Biochemist: How does an antibody grip a helical surface where lysines and glutamates lie among exposed hydrophobic side chains? Burying those charges costs hydration, so they need suitable partners. Our case is the S23 ribosomal protein, possibly a single domain of it.

The target reads: MDNLLVWKKAHELTLKIYEATKDFPRDELFGLTSQMRRASTSIPCNIVEGKARGSSKEFKRFLLIARGSLEELKYQIMLSKDLNYIDEEKHDVLQEKAKEVGRLLNGLMVSVDKSGK

The starting antibody Fv reads: VH: EVKLEESGGGLVQPGGSMKLSCAASGFTFRYYIFDWVRQSPEKGLEWVAEIFPFFQPDAIHYAESVKGRFTVSRDDSKSSVYLQMNSLRAEDTGIYYCSGGASDYWGQGTLVTVSA VL: QVVLTQSPGIMSASPGEKVTITCSASSSVYSMYWFQQKPGTSPKLWIYSTSALASGVPARFRGSGSGTSYSLTISRMEAEDAATYYCQQEESETITFGGGTKLEIK

Structural biologist: The structures and outcomes here are all computational, with every verdict coming from a predicted complex instead of an assay. Numbering runs sequentially along each chain. The prefixes H: and L: mark the heavy and light chains, and unprefixed residues belong to the target. Each variant is built on the best design so far, the incumbent, and compared with it.

Biochemist: What does H:D104W, in CDR-H3, do?

Structural biologist: The modelled interface deteriorates sharply. H:D104 forms a salt bridge with K16, whereas the tryptophan variant cannot be placed reliably on the target. The replacement removes a charge and adds considerable bulk, and this result cannot separate the two.

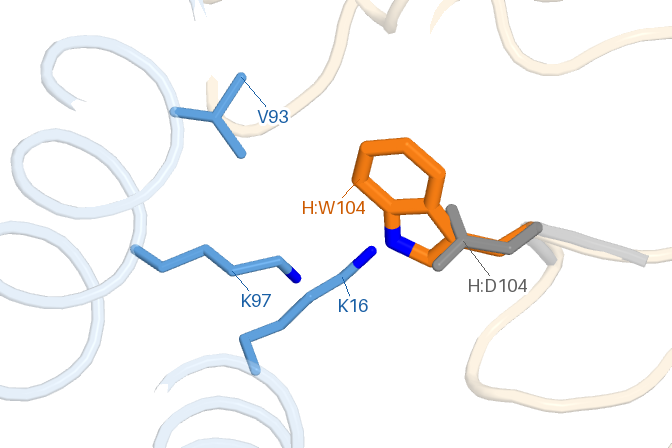
H:D104W overlaid on the earlier pose near K16, V93 and K97, with the old side chain gray, the new one orange and target residues blue. Dashes in these pictures mark polar contacts in a single prediction; a bond that most other predictions lack is treated as absent in the text.

Biochemist: And L:S51D, in CDR-L2?

Structural biologist: The modelled interface deteriorates, and the pose becomes uncertain. The serine only grazes E96. An aspartate would bring negative charge toward that glutamate, so repulsion is a plausible cause.

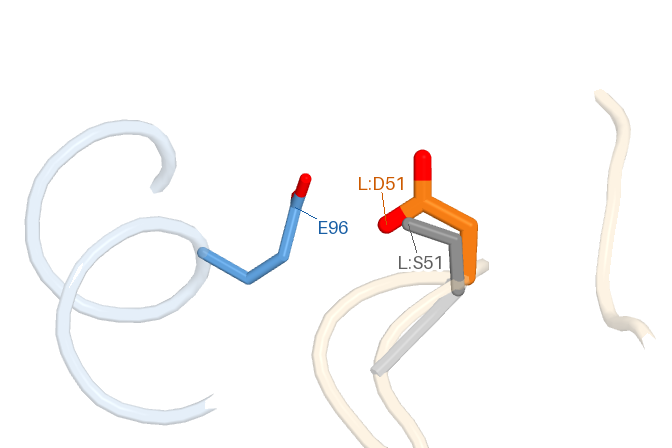
L:S51D beside E96, overlaid on the earlier pose.

Biochemist: What about H:F55L + H:Q56K, in CDR-H2?

Structural biologist: The modelled interface deteriorates greatly. H:F55 rests against W7 and H11, and H:Q56 also lies against W7. The variant has no dependable pose. Leucine lacks a flat ring to lay on those aromatic residues, but the new lysine could equally be responsible.

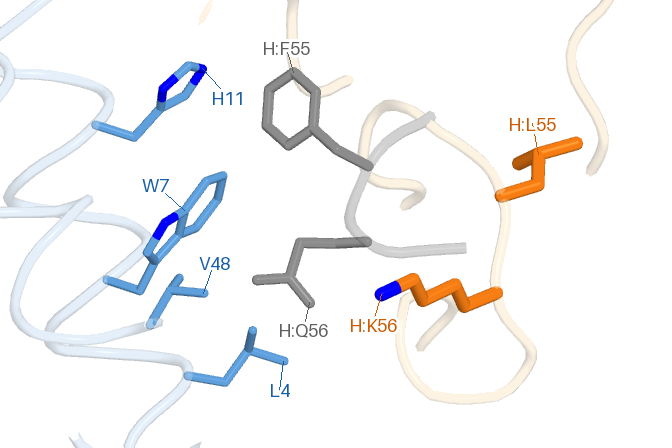
H:F55L + H:Q56K on the earlier pose, with L4, W7, H11 and V48.

Biochemist: How does L:Y33N + L:L53N fare?

Structural biologist: The modelled interface deteriorates severely, leaving the binding mode unresolved. In CDR-L1, L:Y33 hydrogen bonds to K9 and E100, while L:L53 in CDR-L2 just brushes V93. Asparagine may be too short to span the tyrosine's partners, though either replacement could contribute.

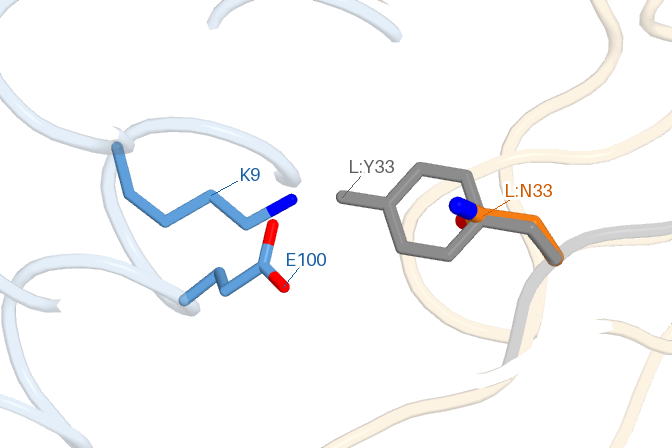
L:Y33N with K9 and E100, superposed on the earlier pose.

Biochemist: What happens with H:D104G?

Structural biologist: The modelled interface deteriorates, and the placement is unreliable. Glycine offers K16 no side chain in place of the aspartate, and it may also loosen CDR-H3.

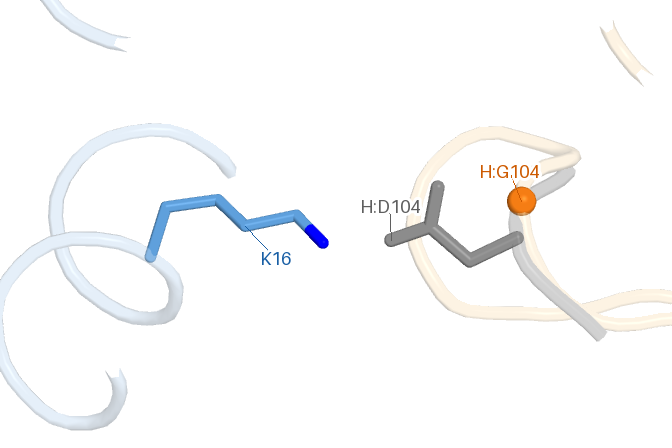
H:D104G shown with K16.

Biochemist: And L:S49T, in CDR-L2?

Structural biologist: The modelled interface deteriorates. L:S49 lies against E96 and hydrogen bonds to E100, but the antibody now adopts a different pose, with the threonine against L104, G107 and L108. The hydroxyl survives, so I suspect the extra methyl fits poorly in the original arrangement.

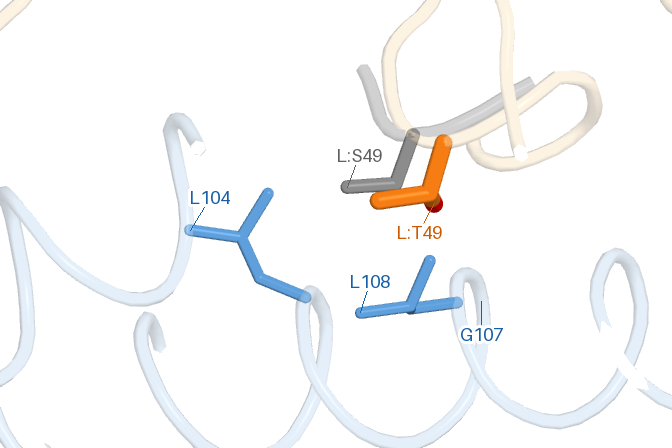
L:S49T near L104, G107 and L108, with the old binder laid onto the new pose.

Biochemist: What comes of H:F55I + L:Y33D?

Structural biologist: The modelled interface deteriorates heavily, with no trustworthy docking. The ring against W7 and H11 disappears along with the tyrosine linking K9 and E100. Aspartate might also repel E100, but the pair's effects cannot be disentangled.

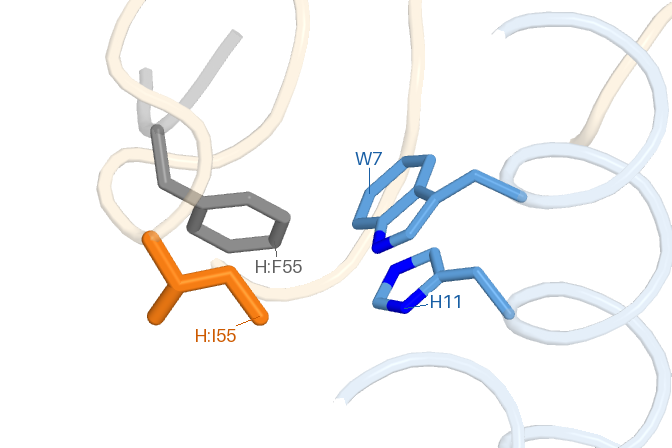
H:F55I shown with W7 and H11.

Biochemist: And H:D104I?

Structural biologist: The modelled interface is essentially unchanged, so the incumbent stays. Isoleucine gives up the salt bridge and only skims K16, while L:E90 in CDR-L3 shifts its close contact from K8 to K9. The charge therefore looks dispensable. Taken with tryptophan and glycine, this suggests that a medium-sized side chain matters more.

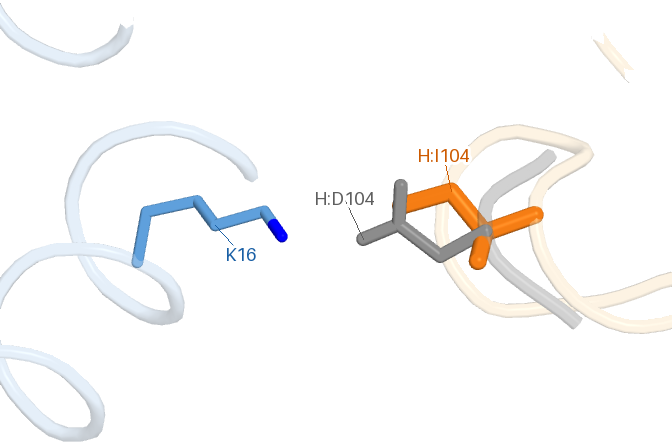
H:D104I shown with K16.

Biochemist: How about H:F52Y + L:E93D?

Structural biologist: The modelled interface deteriorates markedly, and no convincing pose emerges. H:F52 in CDR-H2 nestles among L4, W7 and K8, where an added hydroxyl might lack room. L:E93 in CDR-L3 lies close to D2, and aspartate retains that like charge. Both replacements are conservative, and I cannot assign the loss to either.

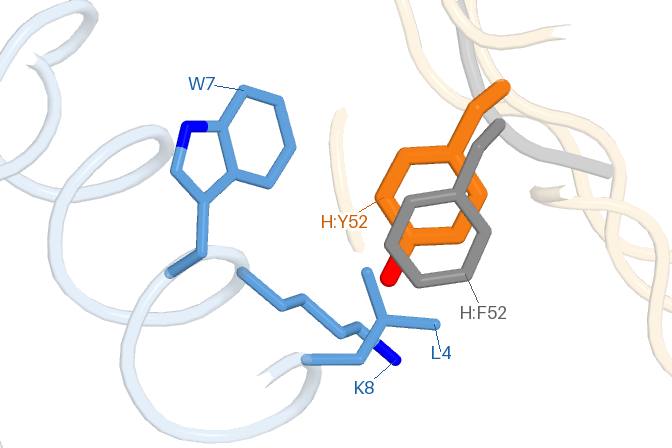
H:F52Y overlaid on the earlier pose among L4, W7 and K8.

Biochemist: What does H:F55L + L:Y33F give?

Structural biologist: The modelled interface deteriorates steeply, and the antibody's position is uncertain. Phenylalanine keeps the ring of L:Y33 but lacks a hydroxyl for K9 and E100. That could matter, yet the aromatic contact with W7 and H11 is altered at the same time.

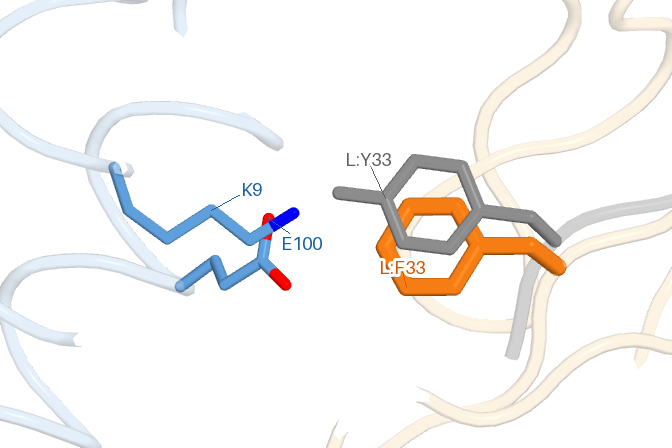
L:Y33F on the earlier pose, with K9 and E100.

Biochemist: And L:S49G?

Structural biologist: The modelled interface deteriorates drastically, with no credible placement. Glycine removes the side chain that meets E96 and E100 and may make the loop more flexible. Given the threonine result, the position seems sensitive to both trimming and enlargement.

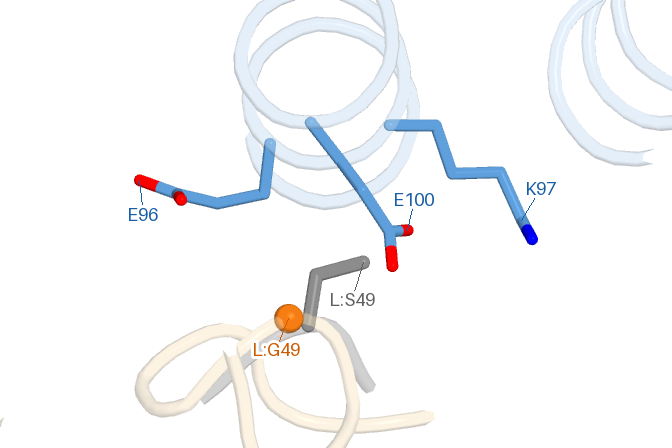
L:S49G superposed on the earlier pose near E96, K97 and E100.

Biochemist: What about H:F27Y + H:F55L?

Structural biologist: The modelled interface deteriorates substantially, and the pose is indeterminate. H:F27 in CDR-H1 has only a glancing contact with K22. Losing the H:F55 ring from W7 and H11 is a recurring suspect, although H:F27Y might disturb its own loop.

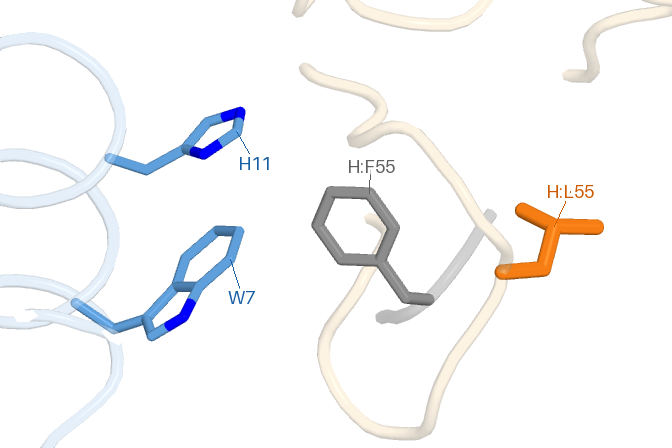
H:F55L overlaid on the earlier pose beside W7 and H11.

Biochemist: How does L:S49K + L:A54Y turn out?

Structural biologist: The modelled interface deteriorates sharply, without a reliable pose. Both CDR-L2 residues grow considerably: the serine next to E96 and E100, and the alanine that grazes E89. Crowding at either site is conceivable.

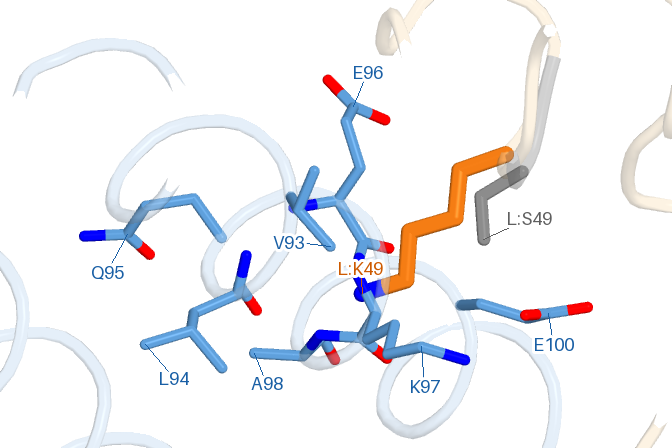
L:S49K on the earlier pose, with the target stretch from V93 to E100, including E96 and K97.

Biochemist: And H:F55I + L:I95K?

Structural biologist: The modelled interface deteriorates greatly, and the docking is again doubtful. Besides removing the ring from W7 and H11, this puts a positive charge where L:I95 in CDR-L3 brushes K8. Lost aromatic contact and repulsion are both possible explanations.

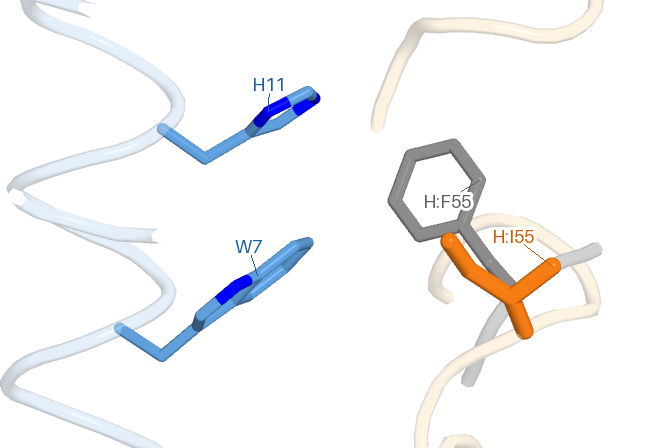
H:F55I superposed on the earlier pose with W7 and H11.

Biochemist: What does L:S49K do alone?

Structural biologist: The modelled interface deteriorates severely, so this replacement is damaging even without L:A54Y. Lysine might seem a natural partner for the serine's neighbours, E96 and E100, yet no dependable pose results. Its length, or the nearby K97 and R103, may outweigh that attraction.

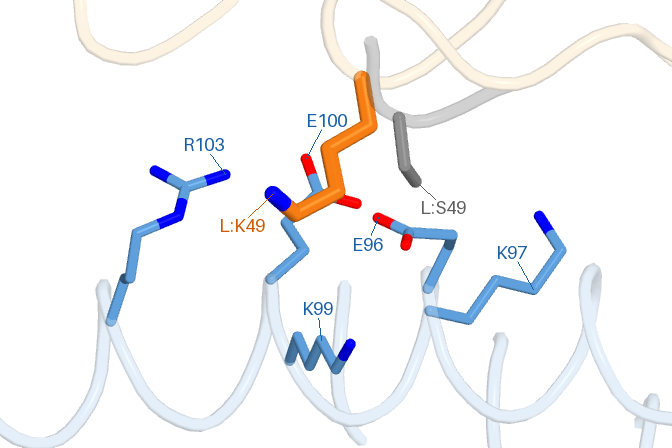
L:S49K with E96, K97, K99, E100 and R103.

Biochemist: What about H:Y31R + L:Y33L?

Structural biologist: The modelled interface deteriorates heavily, leaving the pose unsettled. H:Y31 in CDR-H1 has a backbone-mediated hydrogen bond with H11, which arginine could in principle retain. Leucine cannot reproduce the side-chain hydrogen bonding of L:Y33 to K9 and E100. That makes it a suspect, though the arginine is not cleared.

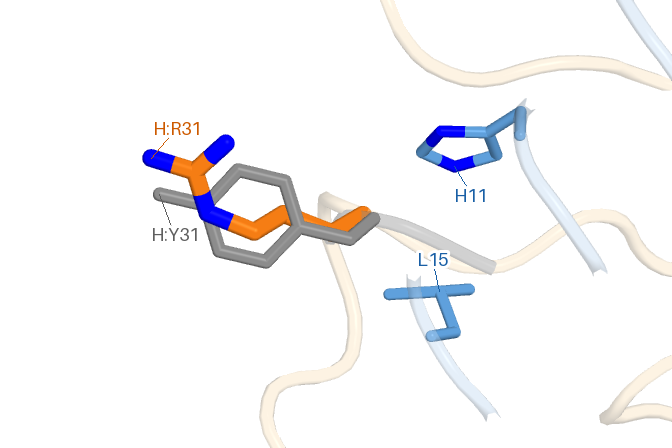
H:Y31R overlaid on the earlier pose near H11 and L15.

Biochemist: And L:A52G, in CDR-L2?

Structural biologist: The modelled interface improves, and this becomes the incumbent. Alanine rests against V93 and E96, whereas glycine only skims E96. The framework residue L:Y48 gains contact with E96 and a hydrogen bond to the V93 backbone. L:S49 leaves E96 and trades its hydrogen bond to E100 for simple contact, while L:E90 loses some contact with K8.

I infer that removing the methyl lets this region settle differently against the helix. It also suggests that the value of L:S49 does not rest on that particular hydrogen bond.

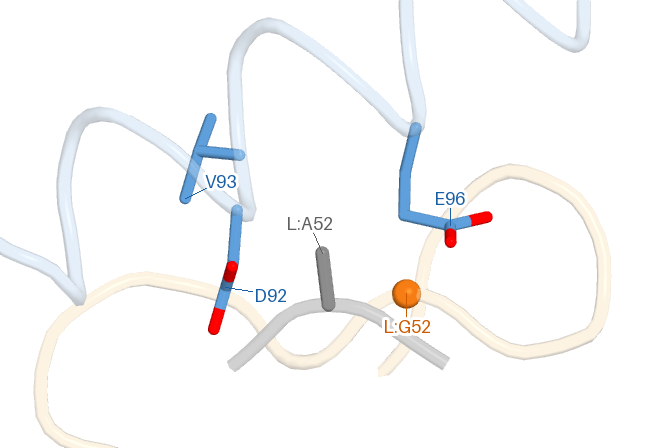
L:A52G with D92, V93 and E96.

Biochemist: With that glycine in place, what does H:A102S + L:Y48F do?

Structural biologist: The modelled interface improves greatly, and both replacements are carried forward. In CDR-H3, the alanine merely lies against E12, while serine hydrogen bonds to it. L:F48 loses the tyrosine's bond to the V93 backbone but keeps its contacts with V93, E96 and K97. Meanwhile, L:E93 comes close to the like-charged D2 again.

Serine plausibly satisfies a carboxylate with little added bulk, and phenylalanine may suit the valine and the aliphatic parts of its charged neighbours. Neither appears alone, so the credit belongs to the pair.

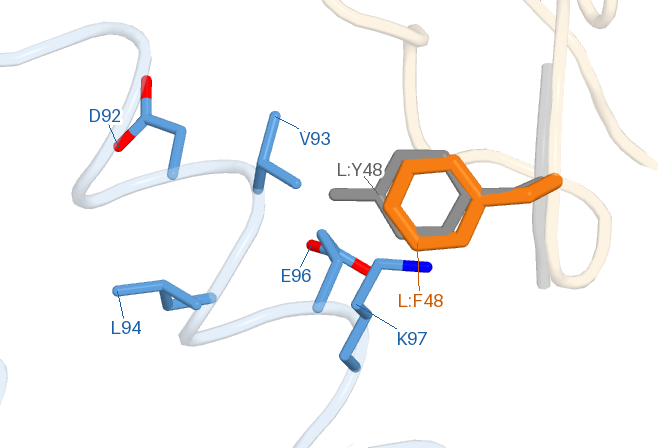
L:Y48F with D92, V93, L94, E96 and K97.

Biochemist: Which design is best overall?

Structural biologist: The one carrying L:A52G + H:A102S + L:Y48F. Its modelled interface is confidently placed and much improved over the start, although real binding remains unknown.

Its sequence is: VH: EVKLEESGGGLVQPGGSMKLSCAASGFTFRYYIFDWVRQSPEKGLEWVAEIFPFFQPDAIHYAESVKGRFTVSRDDSKSSVYLQMNSLRAEDTGIYYCSGGSSDYWGQGTLVTVSA VL: QVVLTQSPGIMSASPGEKVTITCSASSSVYSMYWFQQKPGTSPKLWIFSTSGLASGVPARFRGSGSGTSYSLTISRMEAEDAATYYCQQEESETITFGGGTKLEIK

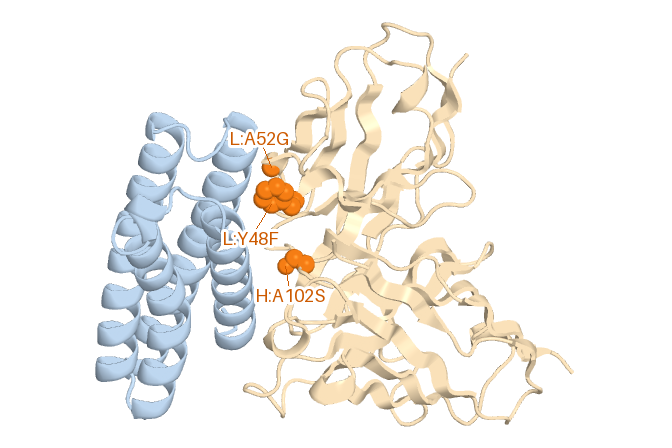
The final complex, with the target pale blue, the binder pale orange and side chains that differ from the start as orange spheres.

Biochemist: So what does this target want from a binder?

Structural biologist: The predictions favor aromatic surfaces with compact polar partners around them. H:F52 and H:F55 cover the patch formed by L4, W7, K8 and H11, while L:F48 covers V93, E96 and K97. L:Y33 links K9 and E100 through hydrogen bonds, and H:S102 offers a hydroxyl to E12. The acidic H:E50 and L:E90 pair with K8, and L:E90 also with K9. The case for keeping H:F52, H:F55 and L:Y33 is provisional, since each changes only alongside another replacement.

In CDR-L2, the predictions favor small residues: glycine at L:52 and specifically serine at L:49, which in the final model lies against E100 and hydrogen bonds to R103. H:104 accepts aspartate or isoleucine, suggesting a need for moderate size more than charge. The replacements to avoid are tryptophan or glycine at H:104, aspartate at L:51 near E96, and glycine, threonine or lysine at L:49. On this surface, an opposite charge nearby is not enough to justify a long side chain.